Student: Which surface does this nanobody cover on its target, a response regulatory domain-containing protein from unclassified Elusimicrobiota?

The target is: MPKTILAVDDEESLLRLYERALSDRGYMITLANGTTRARALMGANSYDLLITDLMLGDGSGTELIELAAAGNGKTKCILITGSVKHCEMPLFAEKYGLKGFFEKPFSIEALQGLVKEILQEPA

The starting binder is: QVKLQESGGGLVQPGGSLRLSCASSVPLFSLPYMGWYRQAPGKQRELVAGIDSGGSTEYADSVKGRFTISRDDAKNTVFLQMNSLTTEDTAVYYCNALNKAGGGFALYWGQGTQVTVSS

Structure prediction before any mutation:
């Protein structure tokens, strides 16, 4: 069964890159350009992985991470951010149940590698 | 996939010392960061000490001067030397590692080891 991914970012060009890169790896990817759309999709569907930017135009990615945790509890999360220190990442991850971080700027190859690493873990 | 195994916890009197070990299933040079965290009952998990691949260290204010983090690359192990222990140091101590994949990080926790400081 292909793994399902919801990717959330307010940059349209980045969403298109996610779609191409992750679809090419055999994942079923759904895109949202903000918290409003992402919440609607999460209310109607279940995902194996949530990838979200921390700063969205209409809210924060942490809202979505909290929503995923309140749901079935099996959705893994990656937060994209530019400013969390390495020593703070484990605490941030513990607070929000995160499986990984990306630092901006990042390569598409790095994203593909982390997604593969995270999704190989048992739920 | 990184697996971490903590050891060295136990019961110790105030003023005593303990040395915790965290063995990694992968070479330490491949991990940009490892750290020790602790969680007392009813409290949030907090940083104790961290060390990066270049050997740079960071400590919580409450442990500075008493605790020392170090690494042994040949043994794939990070250590926490804890001196001058007080009852406030009683907690489960967890090892964490970041595994780098390009510009991203996956996080791994050990199972934890109990440290109890009691008269």
């Amino acid at each position: 069964m292909p793994k399902t991914i919801l990717a959330v970012d307010d940059e349209e060009s980045l969403l298109r890159l996610y779609e191409r890169a992750l679809s090419d790896r055999g994942y079923m990817i759904t895109l949202a350009n903000g918290t409003t759309r992402a919440r609607a999709l999460m209310g109607a569907n279940s995902y194996d992985l949530l990838i979200t930017d921390l700063m969205l135009g209409d809210g924060s990615g942490t809202e979505l991470i909290e929503l995923a945790a309140a749901g079935n509890g099996k959705t893994k999360c990656i937060l994209i951010t530019g400013s969390v220190k390495h020593c703070e990442m484990p605490l941030f991850a513990e607070k929000y149940g995160l499986k990984g971080f990306f630092e901006k700027p990042f390569s598409i190859e790095a994203l593909q590698g982390l997604v593969k690493e995270i999704l190989q873990e048992p739920a | 996939q990184v697996k971490l195994q903590e050891s060295g916890g136990g019961l110790v009197q105030p003023g005593g010392s303990l040395r915790l070990s965290c063995a990694s299933s992968v070479p330490l040079f491949s991990l940009p960061y490892m750290g020790w965290y602790r969680q007392a009952p009813g409290k949030q998990r907090e940083l104790v000490a961290g060390i990066d691949s270049g050997g740079s260290t960071e400590y919580a204010d409450s442990v500075k001067g008493r605790f020392t983090i170090s690494r042994d690359d040949a043994k794939n192990t990070v250590f926490l030397q804890m001196n001058s222990l007080t009852t406030e140091d009683t907690a489960v101590y967890y090892c964490n590692a970041l595994n780098k994949a390009g510009g991203g990080f996956a996080l791994y926790w050990g199972q934890g080891t109990q440290v109890t400081v009691s008269s």

Tutor: It covers the target's helical stretch from H86 to E94 and the strand around F101 and E103, reaching E117 on another helix. Every structure and outcome here is computed, and none is measured. Numbering is sequential along each chain.

Student: Suppose G102Q were present in CDR3. Would this be a poorer binder?

Tutor: No, it is predicted to be about as good. Glycine grazes target A110, while glutamine lies against target G113 and makes a backbone hydrogen bond with L114, to no evident advantage. The start remains the running best.

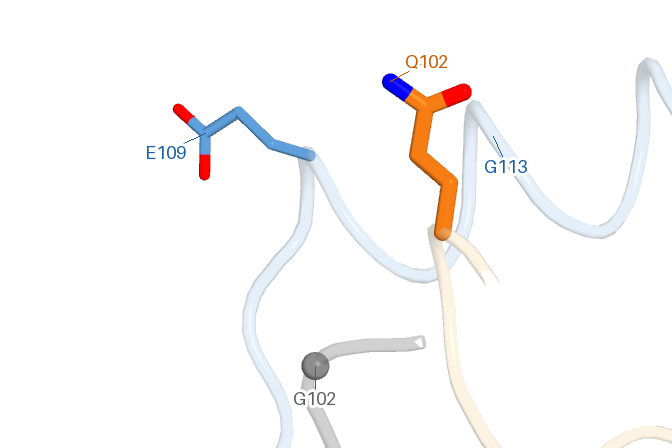
G102Q is shown near target E109 and G113, with the old binder overlaid on the new pose, the old residue gray, the new orange and the target's blue. Dashes in these pictures mark polar contacts in a single prediction; the discussion ignores those that don't recur across predictions.

Student: Tell me whether the N96F mutant gains or loses affinity.

Tutor: It loses predicted affinity. This CDR3 asparagine rests against target P90, and with phenylalanine the binder cannot be placed reliably. The ring may be too large for the space.

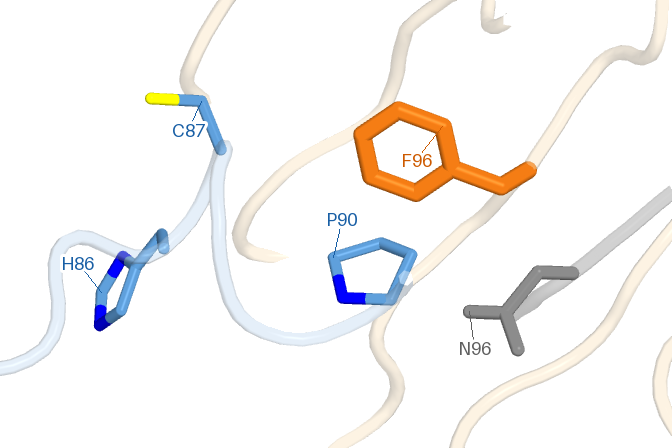
N96F is shown with target H86, C87 and P90.

Student: Is E58Y, in CDR2, predicted to be the better binder?

Tutor: No, comparable. Glutamate hardly reaches target C87. Tyrosine settles against it, but the closer contact seems to add little.

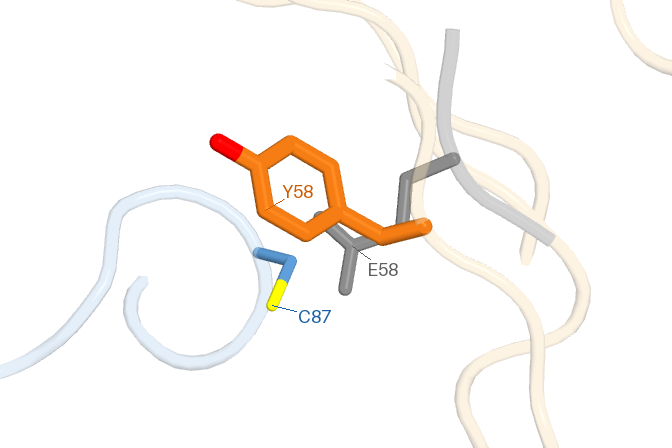
E58Y is shown beside target C87.

Student: Suppose CDR3 carried L107T. Would binding suffer?

Tutor: No, it is expected to hold. Leucine contacts target M89, P90, A93, G100 and F101, whereas the smaller threonine only brushes P90 and A93. Binder L98 picks up target P90, which may compensate.

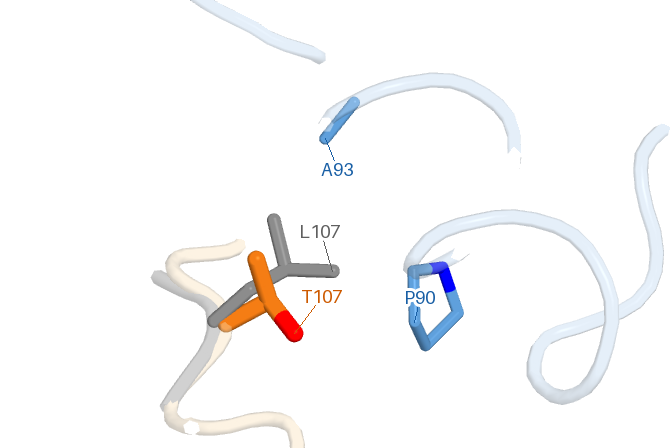
L107T is shown with target P90 and A93, the old binder overlaid on the new pose.

Student: Does G103R gain or lose affinity?

Tutor: It loses affinity in the prediction. This CDR3 glycine forms a backbone-to-backbone hydrogen bond with target E103, and the mutant has no dependable pose. Perhaps that close approach leaves no room for a side chain.

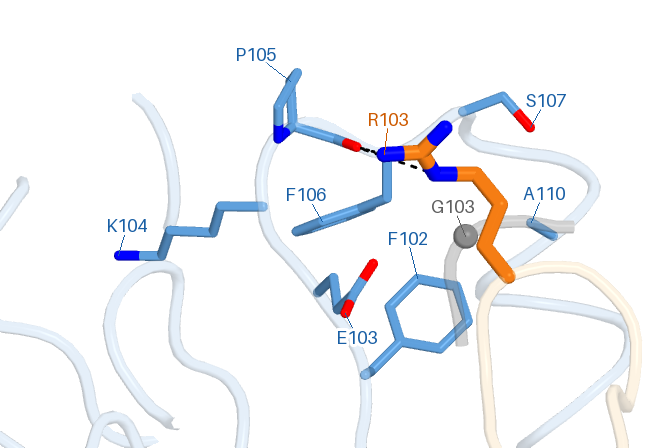
G103R is shown with target F102 through S107 and A110.

Student: Is E58I predicted to bind better?

Tutor: No, about equally. Like tyrosine, isoleucine turns a glancing touch on target C87 into fuller contact, so this CDR2 position appears tolerant.

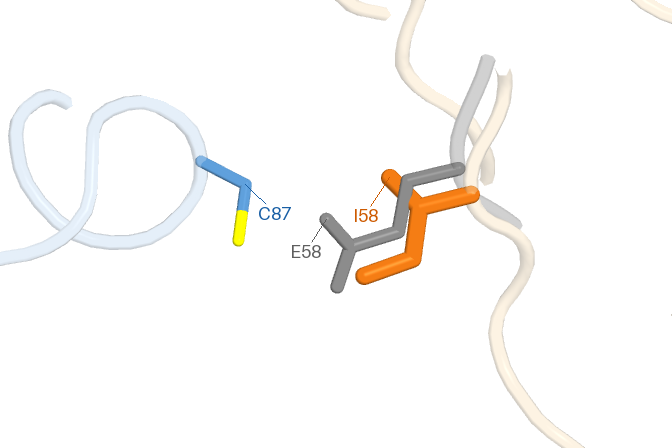
E58I is shown beside target C87.

Student: Suppose A101I were present. Would the binder be poorer?

Tutor: No, its computed binding is similar. Alanine in CDR3 skims target A110, while isoleucine reaches target G113, L114 and E117. The contacts do not explain why this brings no gain.

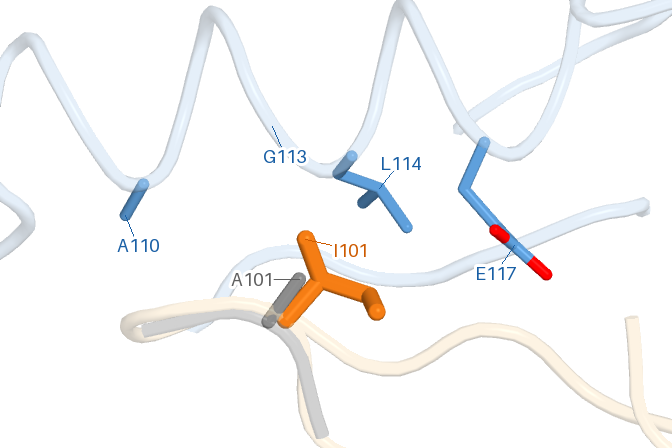
A101I is shown with target A110, G113, L114 and E117.

Student: Tell me whether N99H gains or loses affinity.

Tutor: Neither, as modelled. This CDR3 asparagine only grazes target E117 and histidine finds no lasting partner, so there is probably little to lose.

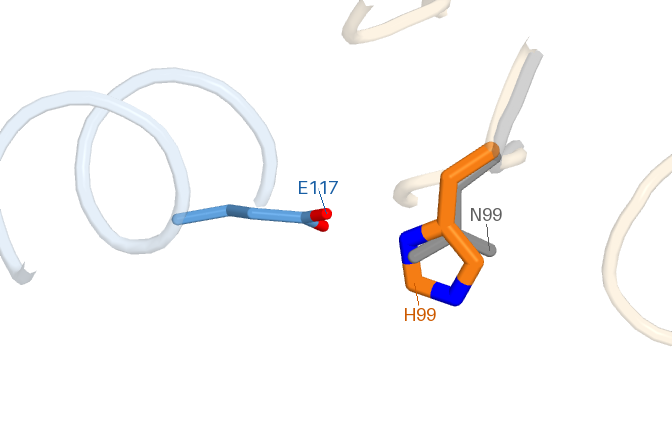
N99H is shown with target E117.

Student: Is Y108F predicted to be the better binder?

Tutor: No, comparable. Removing the hydroxyl costs this CDR3 residue its hydrogen bond to target E117 and leaves it without stable contact. That bond appears dispensable.

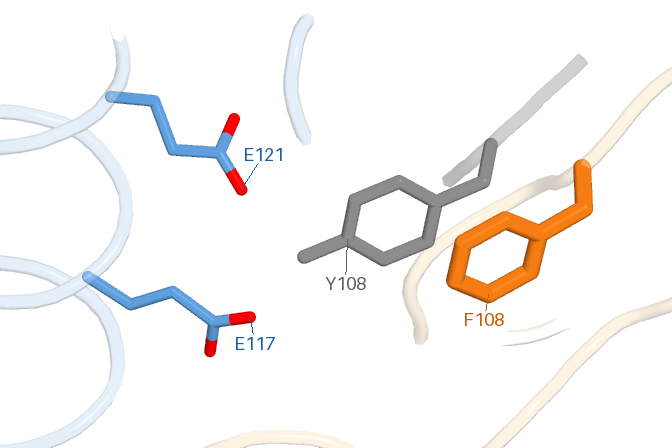
Y108F is shown with target E117 and E121.

Student: Would A101E make a poorer binder?

Tutor: No, predicted binding is much the same. Alanine's light touch on target A110 gives way to a negative charge near target E117. Like charges repel, but water may screen them here.

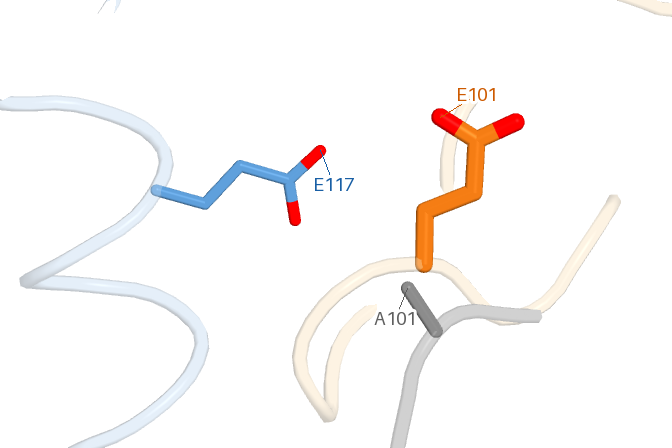
A101E is shown near target E117, the old binder overlaid on the new pose.

Student: Does Y33F, in CDR1, gain or lose affinity?

Tutor: Neither, by the prediction. Both rings lie against target H86 and C87, suggesting the hydroxyl is unnecessary. No replacement so far is carried forward.

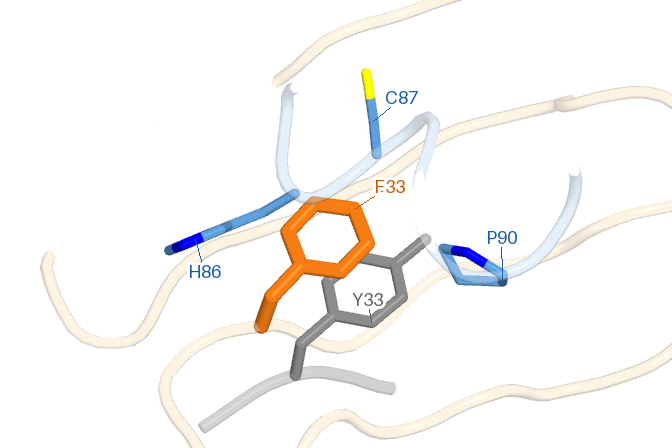
Y33F is shown with target H86, C87 and P90.

Student: Is L107F predicted to be the better binder?

Tutor: Yes, and it becomes the running best. Phenylalanine keeps leucine's contacts with target M89, P90, A93 and F101, though not G100. Elsewhere in CDR3, K100 gains a salt bridge to target E103, and binder G102 a backbone hydrogen bond to target S107. Since threonine is tolerated here, packing alone is an unlikely explanation. The ring may instead seat the whole loop more favorably.

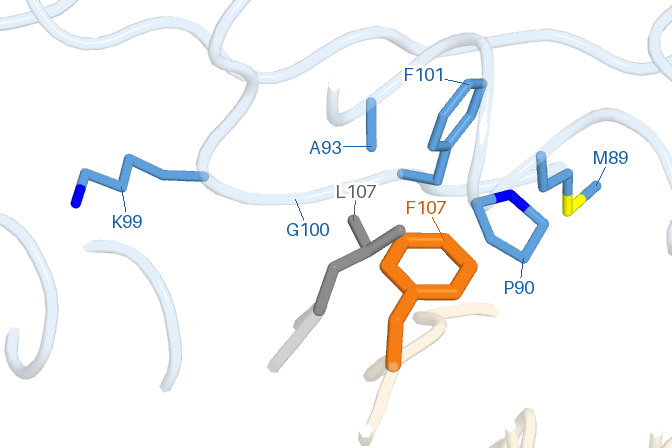
L107F is shown with target M89, P90, A93 and F101.

Student: Suppose G104R were added. Would binding weaken?

Tutor: No, it is predicted to strengthen, and G104R joins L107F in the running best. This CDR3 glycine scarcely meets target F101 and F102. Arginine lies against target F102 and L114, and binder F105 now reaches that F102 too. Arginine's long hydrocarbon stem plausibly suits this nonpolar patch.

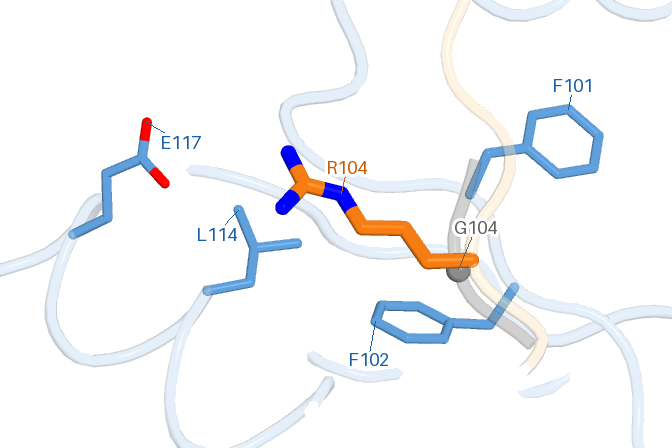
G104R is shown with target F101, F102, L114 and E117.

Student: Tell me whether G102T gains or loses affinity on that background.

Tutor: It loses predicted affinity and is not kept. The backbone bond to target S107 survives, but binder K100 no longer nestles against target E103. Branched threonine may strain the loop. Glutamine is tolerated here, but it branches farther from the backbone and sits in the starting design, which lacks the S107 bond.

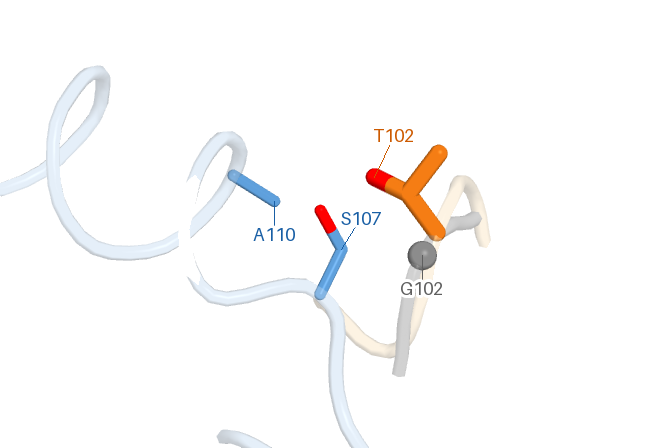
G102T is shown with target S107 and A110.

Student: Is the F105I mutant predicted to beat the running best?

Tutor: Yes, so this CDR3 replacement is kept too. Isoleucine gives up target H86 but retains M89, F101, F102 and E103, along with the backbone hydrogen bond to F101. No new contact explains the gain. Isoleucine favors extended backbones, which might help it pair with the target strand.

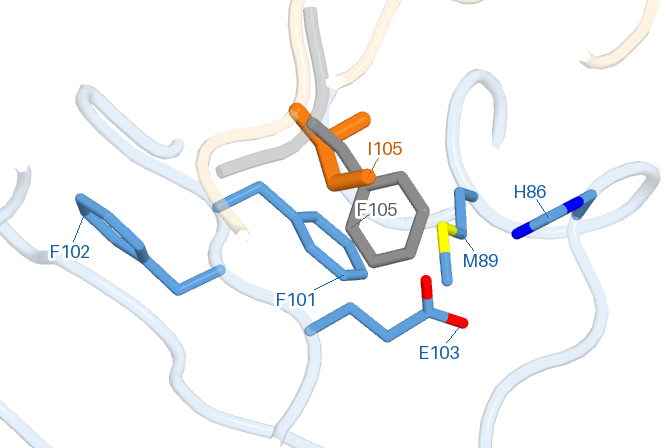
F105I is shown with target H86, M89 and F101 through E103.

Student: Suppose G103H were present. Would this be a poorer binder?

Tutor: Yes, far poorer in the prediction, so it is dropped. Histidine trades glycine's backbone bond to target E103 for contact with target G113, L114 and E117, hydrogen bonding to the last. Binder R104 leaves target F102 and gains I118 and a salt bridge to E121, while binder L98 meets target P90. The links from binder K100 to target E103 and from binder G102 to target S107 vanish. The loop apparently shifts from strand to helix, and its new contacts fail to repay the loss.

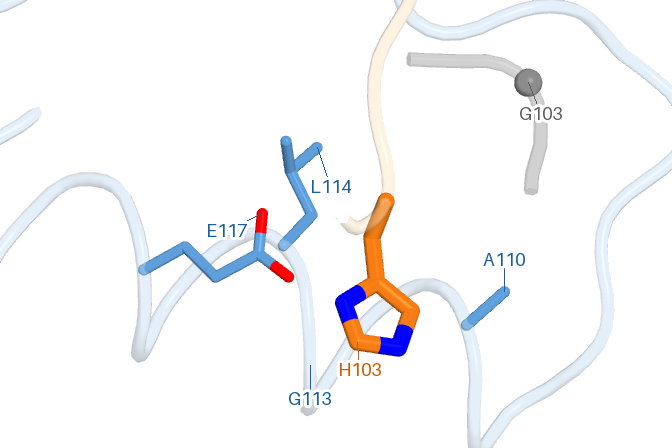
G103H is shown with target A110, G113, L114 and E117, the old binder overlaid on the new pose.

Student: Which design ranks highest overall?

Tutor: L107F+G104R+F105I, which is predicted to bind far better than the start, with a confidently modelled interface.

Its sequence is: QVKLQESGGGLVQPGGSLRLSCASSVPLFSLPYMGWYRQAPGKQRELVAGIDSGGSTEYADSVKGRFTISRDDAKNTVFLQMNSLTTEDTAVYYCNALNKAGGRIAFYWGQGTQVTVSS

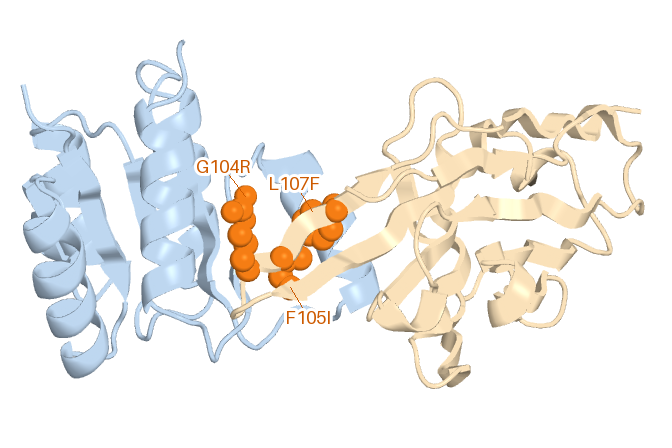
The whole final complex is shown with the target pale blue, the binder pale orange and the side chains that differ from the start as orange spheres.

Student: What does this target want from a binder?

Tutor: The predictions favor a CDR3 held along the target strand and adjoining loop, with backbone bonds from binder I105, G103 and G102 to target F101, E103 and S107, respectively. At binder position 107 they favor phenylalanine against the nonpolar patch around target M89, and at 105 isoleucine. At 104 they favor arginine, which in the final design covers target F102 and L114 and forms a salt bridge with E117. Binder K100 pairs with target E103.

Binder Y33, Y37, R45, L47, N96, L98 and W109 cover the target helix from H86 to E94, though most are never varied, so their individual worth is unknown. Binder positions 33, 58, 99, 101 and 108 accept the replacements tried without benefit. The predictions argue against a bulky ring at 96, against threonine at 102, and above all against replacing G103 with a large residue, even one that makes new contacts.